# Reshaping an antibody interface with a DUF4318 protein

A leucine in a loop of the DUF4318 domain-containing protein from Eubacteriales marks the site studied here, where both loop and framework residues of an antibody Fv meet it. The site also takes in strands bearing hydrophobic and charged side chains. All structures and binding outcomes below are computed predictions, and none is measured experimentally.

Target sequence: MKKEIIIFKDQKPTKEEICHSIEHFCMDHSIDCICVTRRDRILYKIDGELYQTKIQEDHLDQPSYWMIICFLSR

Starting Fv: VH: QVQLQESGAGLVKPSETLSLTCGVAGGSMRGYTWSWIRQPPGKGLEWIGEILGTTRTKYNPSLKSRVTISVDTSKSQFSLKLSSVTAADTAVYYCARAEFRGPGPSGFDYWGQGTLVTVSS VL: DIQMTQSPSILSASVGDRVTITCRASQSIRRELAWYQQKPGKAPTLVIYDASTLHSGVPSRFSGTESGTEFTLTISSLQPDDFATYYCQQYDSYPLTFGQGTKLEIK

Computed backbone of the complex, before any changes:
């Protein structure tokens, strides 16, 4: 089963920070990563498959933190 | 530096719910998966499931909907509930943590000492 | 599910021996494999992660290698403290799965 990519942030990330984080993650892991669009939605082609991006706040710790989540489009 | 400790009832009747808690001391819970793993006496290890953050759970399909793992953020604890137990659920239960490295966990670098749960009439 | 098959199930050896334990994955798991040591009545302890990286505090006589889907744990000169059961475990895919274990016994 293919995994989601999850990146942790201390603060709510901007679109630029989201894109940078995804690209940095892929570079660090030697994963092919191509931005498809970042206008209304952020879509990446990762190892030939289309991924959507969302962010999610989590309250496990205080202060709360954010997750950038890349998941398969379909 | 990080310490994990299982607690809960050691004897559970068939058809009832096994309930365990793992206390986490000496570090933040952020950035790690928190897992339950069990070992029937004299047998191998079986991963039960994990939680990342407060809401993201993954469970072993072999246990299907009988498993619930949750976190109590006020107490730095996470818990296992396993419903409808039978004798096959008799095992030593471990809590363990793994660093989460984006697509998934790494190996389990800290384990609790384990607690035996016996399912018996 | 990814099946992890260890061999041998039981290995008898003497102090000073070089021993190898193997673990085969039923499909590619890249390098996402850990080895654990477990002594009777105790929790498992991490020996190697990412197929070949020694966990902190683990003696250098332990090493791990991989070739395709076959992974090997080697102890270059067996010490009394090394008699235990060893498990491999993959973390490439859910559900996370362990090998059935290899019991390393004194000959």
């Amino acid at each position: 089963m293919k995994k989601e990519i999850i990146i942790f942030k201390d603060q709510k990330p901007t679109k630029e920070e989201i894109c940078h984080s995804i690209e940095h993650f892929c570079m660090d892991h030697s994963i092919d990563c191509i931005c498809v669009t970042r206008r209304d939605r952020i879509l990446y082609k990762i190892d030939g498959e289309l991924y959507q991006t969302k962010i999610q706040e989590d309250h496990l710790d205080q202060p709360s933190y954010w997750m950038i989540i890349c998941f398969l489009s379909r | 530096q990080v310490q994990l400790q299982e607690s809960g009832a050691g004897l559970v009747k068939p058809s009832e719910t096994l309930s365990l808690t793992c206390g986490v001391a000496g570090g933040s819970m952020r950035g790690y998966t928190w897992s339950w793993i069990r070992q029937p006496p004299g047998k191998g290890l079986e991963w039960i499931g994990e939680i990342l953050g407060t809401t993201r759970t993954k469970y072993n399909p072999s246990l299907k909907s009988r498993v619930t793992i949750s976190v109590d953020t006020s107490k730095s604890q996470f818990s296992l509930k396993l419903s409808s137990v039978t004798a096959a659920d008799t095992a030593v239960y471990y809590c363990a943590r793994a660093e989460f490295r984006g697509p998934g966990p790494s190996g389990f670098d800290y384990w609790g000492q384990g607690t035996l749960v016996t399912v018996s009439s | 599910d990814i099946q992890m098959t260890q061999s041998p199930s039981i290995l008898s050896a003497s102090v000073g021996d070089r021993v190898t334990i193997t673990c085969r994955a039923s499909q590619s798991i890249r390098r996402e494999l850990a080895w654990y040591q477990q002594k009777p009545g105790k929790a498992p302890t991490l020996v190697i992660y990412d197929a070949s990286t020694l966990h902190s505090g683990v003696p250098s006589r332990f090493s791990g290698t991989e070739s395709g889907t076959e992974f090997t744990l080697t102890i270059s000169s067996l010490q009394p403290d090394d008699f235990a059961t060893y498990y491999c475990q993959q973390y490439d895919s859910y559900p996370l799965t362990f090998g059935q274990g290899t019991k390393l016994e004194i000959k």

Numbering runs sequentially along each chain. Antibody residues are labelled VH or VL, and unlabelled residues belong to the target. Each mutant derives from the current lead, initially the starting Fv, and its changes are kept only if it takes the lead.

## VH p.Arg56Asn / VL p.Glu32Tyr

VH Arg56 forms a salt bridge with Glu4 and rests against Ile6, while VL Glu32 pairs with Lys3. With asparagine and tyrosine in their places, predicted binding worsens. The complex cannot be modelled reliably, so lost charge pairing is only a plausible cause.

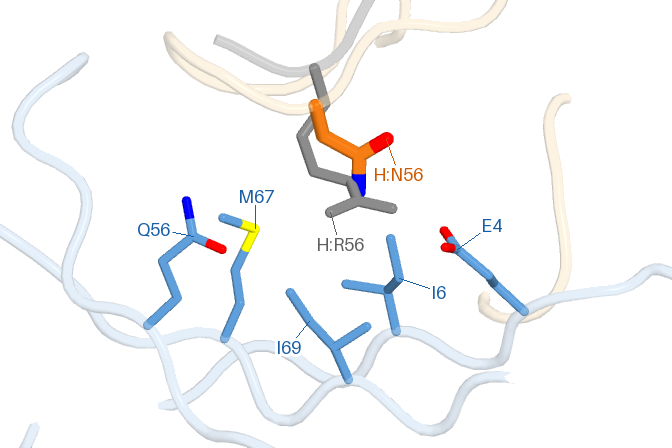
VH p.Arg56Asn near Glu4 and Ile6, with the old side chain gray, the new one orange and target residues blue. Throughout, dashed lines are the polar contacts of just the one model drawn; the discussion ignores those that don't recur across predictions.

## VH p.Met29Leu / VH p.Thr54Ser / VH p.Phe100Tyr

VH Met29 and VH Thr54 touch Leu60, the threonine also hydrogen-bonds to Asp58, and VH Phe100 lies against Ile6 and Phe8. These conservative changes leave predicted affinity about the same, and the lead stands. Leucine keeps the Leu60 contact, serine keeps the hydrogen bonds but loses packing, and tyrosine adds a bond to the Glu4 backbone. Gains and losses may cancel.

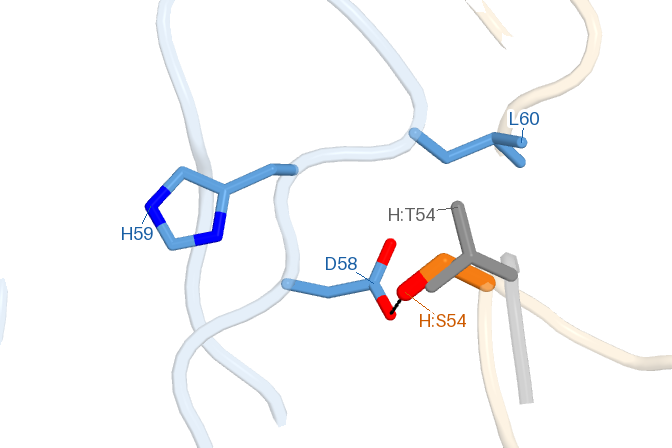
VH p.Thr54Ser beside Asp58, His59 and Leu60.

## VH p.Ser28Lys / VH p.Thr54Ile / VH p.Gly104Arg

VH Ser28 hydrogen-bonds to Asp61, VH Thr54 bonds to Asp58, and VH Gly104 grazes Lys3. The mutant enlarging all three is predicted to be a far weaker binder. No dependable structure emerges, though added bulk and the loss of bonding hydroxyls could both contribute.

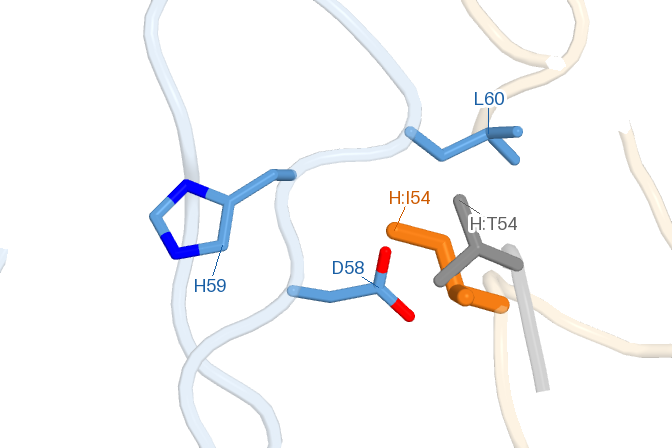
VH p.Thr54Ile beside Asp58, His59 and Leu60.

## VH p.Phe100His / VL p.Tyr94His

Histidine replaces both VH Phe100, which contacts Ile6 and Phe8, and VL Tyr94, which has no stable target partner. Predicted binding improves, and this mutant becomes the current lead.

VH His100 keeps the same neighbours, and VL His94 remains unengaged. Elsewhere, VH Arg56 gains a hydrogen bond to Gln56 while nearing Lys54, VH Pro103 shifts from Lys3 to Lys2, and Lys3 parts from VL Arg30 and VL Glu32. The interface may settle more favorably, but neither change can be credited alone.

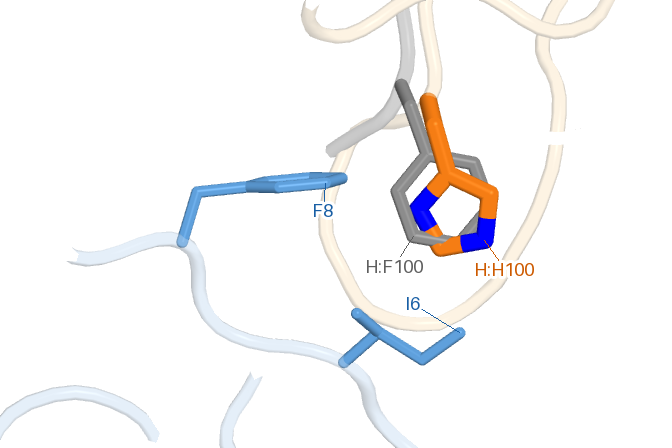
VH p.Phe100His beside Ile6 and Phe8.

## VH p.Arg101Ser / VL p.Arg30Gln

VH Arg101 brushes Phe25 and His29, and VL Arg30 sits near the similarly charged Lys2. Replacing both arginines brings a predicted loss of affinity. The serine contacts Phe25 and bonds to the Ile6 backbone, and the glutamine scarcely reaches Lys2. However, VH Gly102 loses its backbone bond to Ile6, VH His100 leaves Phe8, and VL Asp92 releases Lys2, perhaps a poor exchange.

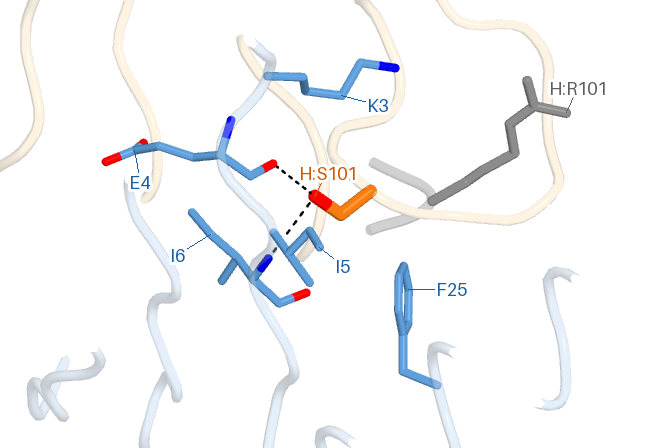
VH p.Arg101Ser near Ile6 and Phe25.

## VH p.Thr55Asn / VH p.His100Phe / VH p.Gly102Met

VH Thr55 hydrogen-bonds to Gln56, VH His100 touches Ile6 and Phe8, and VH Gly102 pairs with Ile6 backbone to backbone. The mutant is expected to bind far more weakly than the current lead. Its placement is uncertain, but methionine may disfavor a loop shape that glycine permits.

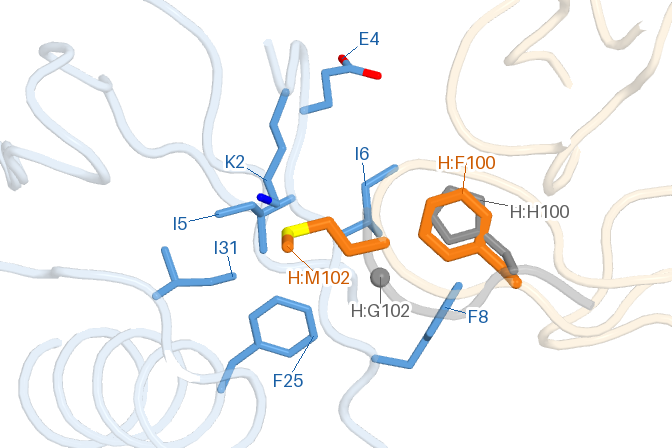
VH p.Gly102Met / VH p.His100Phe near Ile6, Phe8 and Phe25.

## VL p.Arg30Tyr

Tyrosine here replaces VL Arg30, the positive neighbour of Lys2. Modelled binding worsens. The tyrosine finds no lasting contact, and VH Arg56 loses its bond to Gln56. Removing an apparent repulsion might be expected to help, and the local contacts do not explain why it fails.

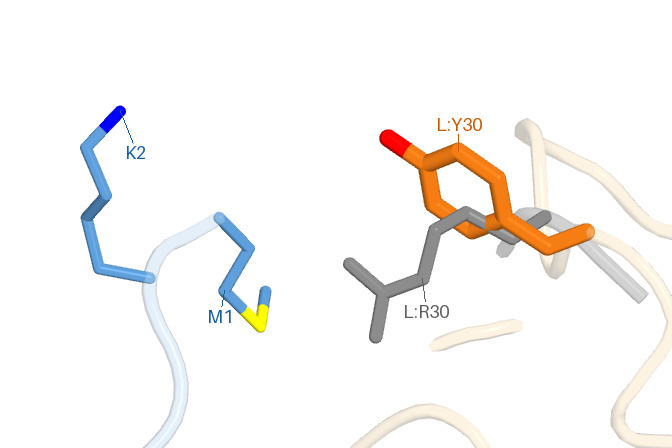
VL p.Arg30Tyr near Met1 and Lys2.

## VH p.Arg56Lys / VL p.Tyr91Phe

VH Arg56 pairs with Glu4, bonds to Gln56 and lies across Ile6, Met67 and Ile69, while the VL Tyr91 backbone bonds to Lys2. The prediction for these changes points to lower affinity. Lysine keeps the salt bridge but loses Gln56 and Met67, phenylalanine only skims Lys3, and the VH Gly102 bond to Ile6 disappears. Charge alone may not replace arginine's broad guanidinium group, although the VL change could also contribute.

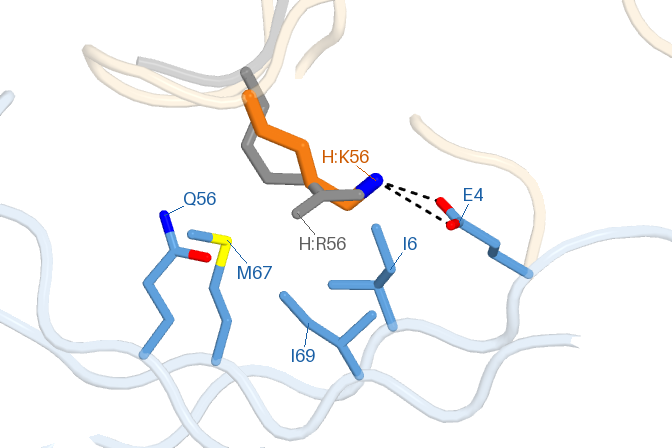
VH p.Arg56Lys among Glu4, Gln56 and Met67.

## VH p.Thr54Ala / VL p.Arg31Lys / VL p.Asp92Tyr

VH Thr54 bonds to Asp58 through both side chain and backbone, VL Arg31 has no consistent target contact, and the VL Asp92 backbone bonds to Lys2. The resulting mutant is the stronger predicted binder and becomes the current lead.

Alanine retains the backbone bond and contact with Leu60. Tyrosine preserves the Lys2 bond, leans on that lysine and adds a hydrogen bond to the Met1 backbone. This extra hold on the amino terminus may outweigh the lost threonine hydroxyl, though no mutant isolates it.

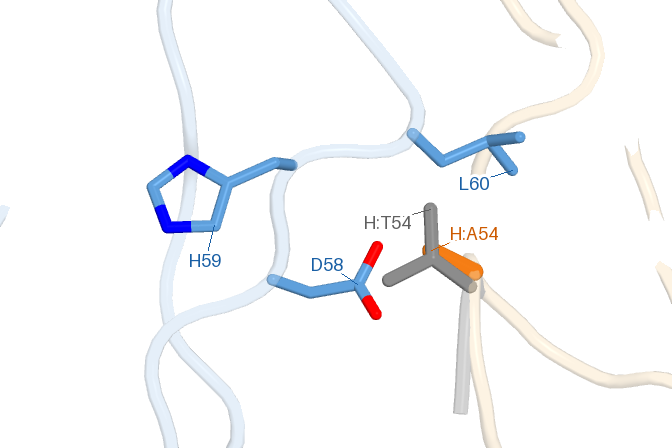
VH p.Thr54Ala beside Asp58, His59 and Leu60.

## VH p.Gly53Ala / VL p.Tyr91Asp

VH Gly53 lightly contacts Asp58, Leu60, Tyr65 and Met67, and VL Tyr91 now only grazes Lys2. With alanine and aspartate substituted, predicted binding worsens sharply. Alanine meets Asp58 and Met67, and the aspartate backbone bonds to Lys3, but VH Met29 loses Leu60 and VH Lys58 loses its Glu4 salt bridge. Either the added methyl or the new charge may displace the antibody.

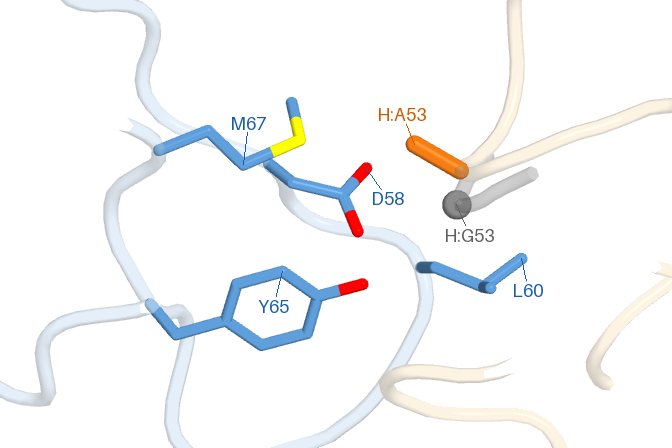
VH p.Gly53Ala among Asp58, Leu60, Tyr65 and Met67.

## VH p.Leu52Val / VH p.Gly53Pro / VH p.Lys58Asn

Within CDR-H2, VH Leu52 touches Phe8, VH Gly53 borders Asp58 and Leu60, and VH Lys58 pairs with Glu4. Computation signals a large affinity loss for these changes. No trustworthy arrangement results, but proline could distort the loop while the other changes shorten a hydrophobic side chain and remove a charge.

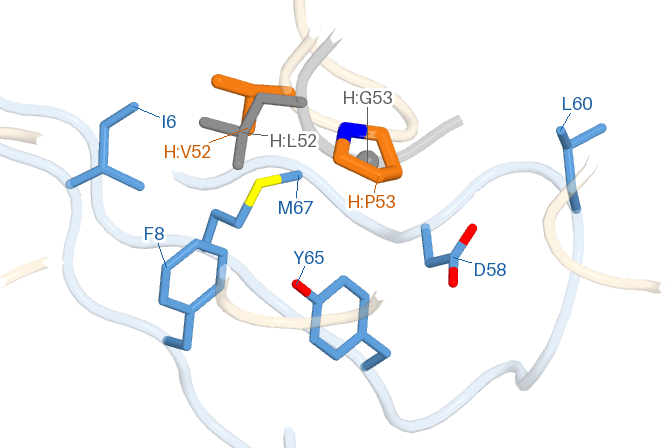
VH p.Leu52Val / VH p.Gly53Pro near Phe8, Asp58 and Leu60.

## VH p.Gly53Glu / VH p.Arg56Tyr / VH p.Gly102Ala

VH Gly53 lies near Asp58, VH Arg56 engages Glu4, Gln56 and Met67, and VH Gly102 bonds to Ile6. Against the current lead, this mutant is a much weaker predicted binder. Its contacts are unresolved, so repulsion between glutamate and Asp58, a lost salt bridge and loop strain all remain possible causes.

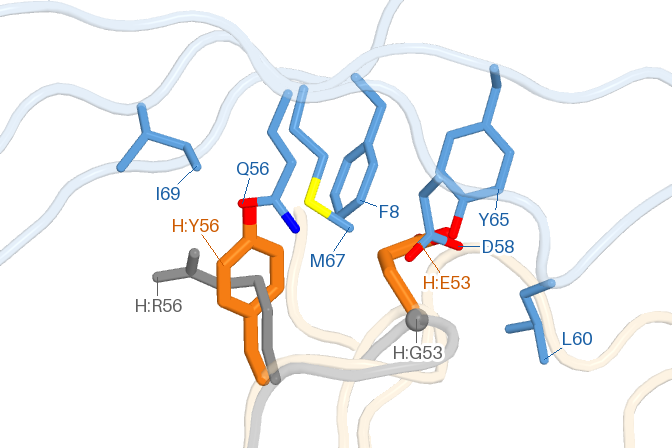
VH p.Arg56Tyr / VH p.Gly53Glu, superimposed on the earlier design's pose, near Gln56, Asp58 and Met67.

## VH p.Lys58His / VH p.His100Tyr

VH Lys58 forms a salt bridge with Glu4, and VH His100 sits against Ile6 and Phe8. When both change, modelled binding worsens greatly. The new histidine hardly reaches Glu4, and although tyrosine keeps both hydrophobic neighbours, VH Gly102 loses its Ile6 bond. Because this tyrosine appears in an earlier neutral mutant, the missing salt bridge is a reasonable suspect, though the backgrounds differ.

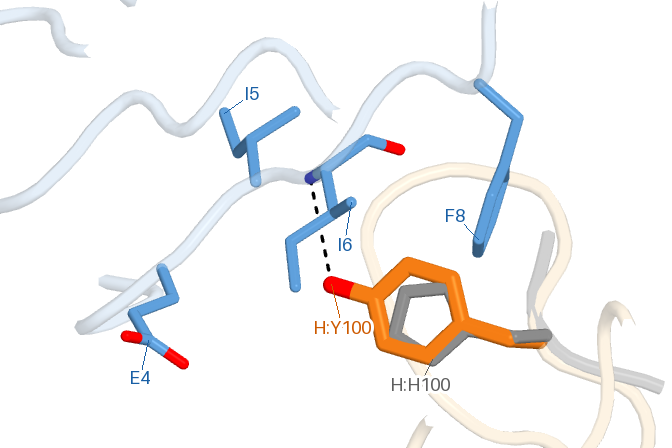
VH p.His100Tyr near Glu4, Ile6 and Phe8.

## VH p.Arg56Lys / VH p.Lys58Arg / VH p.Arg101Asn

VH Arg56 and VH Lys58 both pair with Glu4, while VH Arg101 skirts Phe25 and His29. Swapping the first two and neutralizing the third brings a steep predicted drop in affinity. Without a reliable structure the cause stays open, but the geometry of the charges around Glu4 may matter.

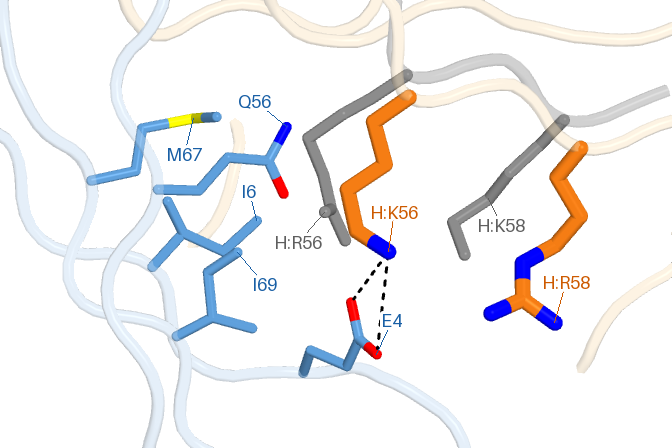
VH p.Arg56Lys / VH p.Lys58Arg near Glu4 and Gln56.

## VH p.Gly31Arg / VH p.Arg56Met / VL p.Tyr91Arg

VH Gly31 just reaches Phe8, VH Arg56 engages Glu4, Gln56 and Met67, and VL Tyr91 brushes Lys2. This mutant is computed to be a far weaker binder. VH Arg31 contacts Phe8, VL Arg91 finds no stable partner, and methionine lies against Met67 and Ile69 without arginine's polar bonds. That loss probably contributes, along with the broken links from VH Gly102 to Ile6 and from VL Glu32 to Lys2.

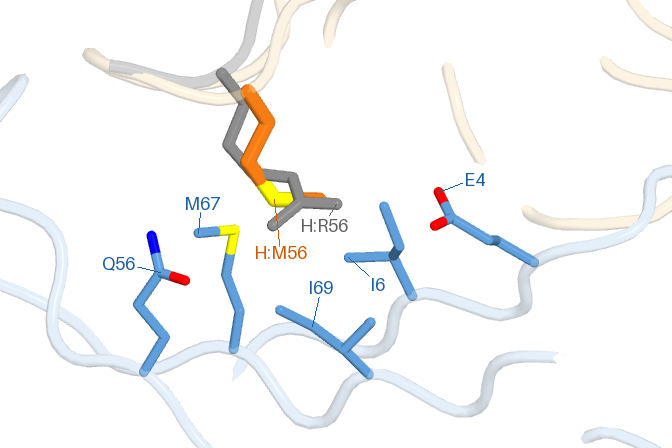
VH p.Arg56Met among Glu4, Gln56, Met67 and Ile69.

## VH p.Gly31Ala

A methyl group is added to VH Gly31, at the edge of Phe8. Predicted binding worsens. Alanine rests against Phe8 and nothing is lost elsewhere, so the contacts offer no explanation. CDR-H1 may prefer glycine's backbone freedom here.

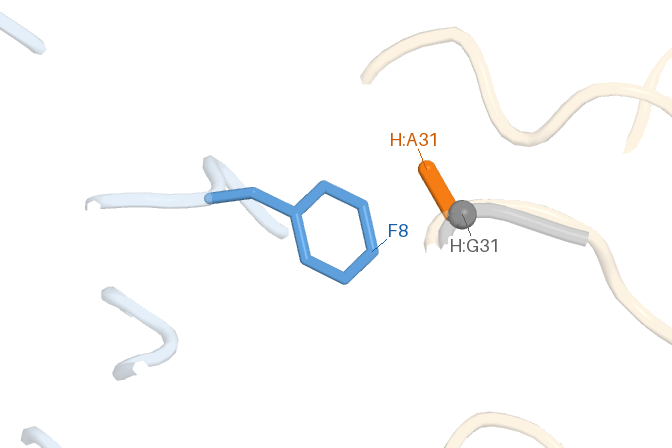
VH p.Gly31Ala beside Phe8.

## VH p.Pro103Ser

Serine replaces VH Pro103, which touches Lys2 and Phe25. The prediction indicates an affinity gain, and the mutant becomes the current lead. Serine keeps only Lys2, but VH His100 trades packing against Ile6 for a hydrogen bond to its backbone, VH Leu52 reaches Ile6, and VH Arg30 reaches Phe8. Releasing proline's constraint plausibly lets CDR-H3 fit the strand better.

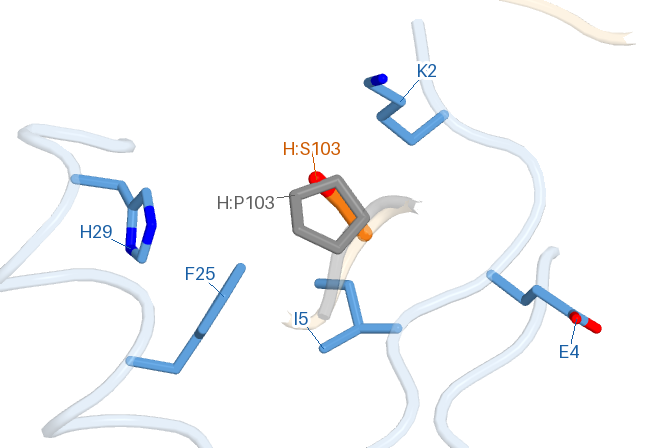
VH p.Pro103Ser near Lys2 and Phe25.

## The resulting design and the target's preferences

This last lead is the best overall, with predicted binding far better than the start. It carries VH p.Thr54Ala / p.Phe100His / p.Pro103Ser and VL p.Arg31Lys / p.Asp92Tyr / p.Tyr94His, and its interface is modelled with confidence.

Final Fv: VH: QVQLQESGAGLVKPSETLSLTCGVAGGSMRGYTWSWIRQPPGKGLEWIGEILGATRTKYNPSLKSRVTISVDTSKSQFSLKLSSVTAADTAVYYCARAEHRGSGPSGFDYWGQGTLVTVSS VL: DIQMTQSPSILSASVGDRVTITCRASQSIRKELAWYQQKPGKAPTLVIYDASTLHSGVPSRFSGTESGTEFTLTISSLQPDDFATYYCQQYYSHPLTFGQGTKLEIK

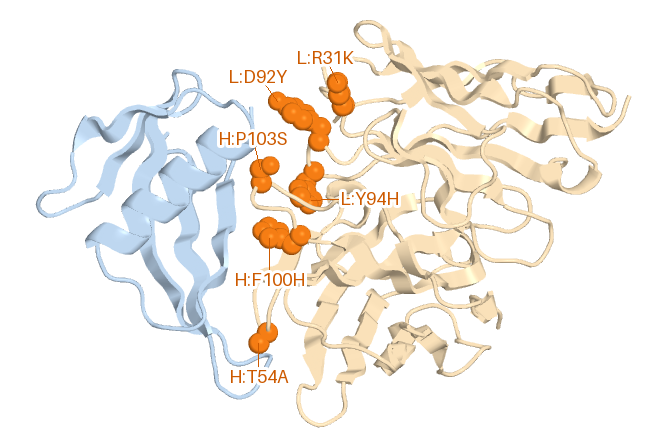
The final complex, with the target pale blue, the antibody pale orange and side chains differing from the start as orange spheres.

The predictions favor an interface carried mainly by VH. Glu4 is best met by VH Arg56 and VH Lys58, with the arginine also bonding to Gln56 and covering Ile6, Met67 and Ile69. Along the strand bearing Ile6 and Phe8, they favor hydrophobic VH Leu52, hydrogen bonds to the target backbone from VH His100 and VH Gly102, and serine over proline at VH 103.

Leu60 is cradled by VH Met29, VH Ala54, VH Val71 and VH Thr73. Around it, VH Ser28 bonds to Asp61, VH Thr55 to Gln56 and the VH Ala54 backbone to Asp58, while VH Arg30 pairs with Asp10. At the amino terminus, acidic VL Glu32 and aromatic VL Tyr92 hold Lys2.

The predictions disfavor replacing VH Arg56, VH Lys58 or VL Arg30, and adding side chains to the glycines at VH 31, 53 and 102. Of these cautions, only those for VL Arg30 and VH Gly31 rest on single changes, and the others are inferred from combinations.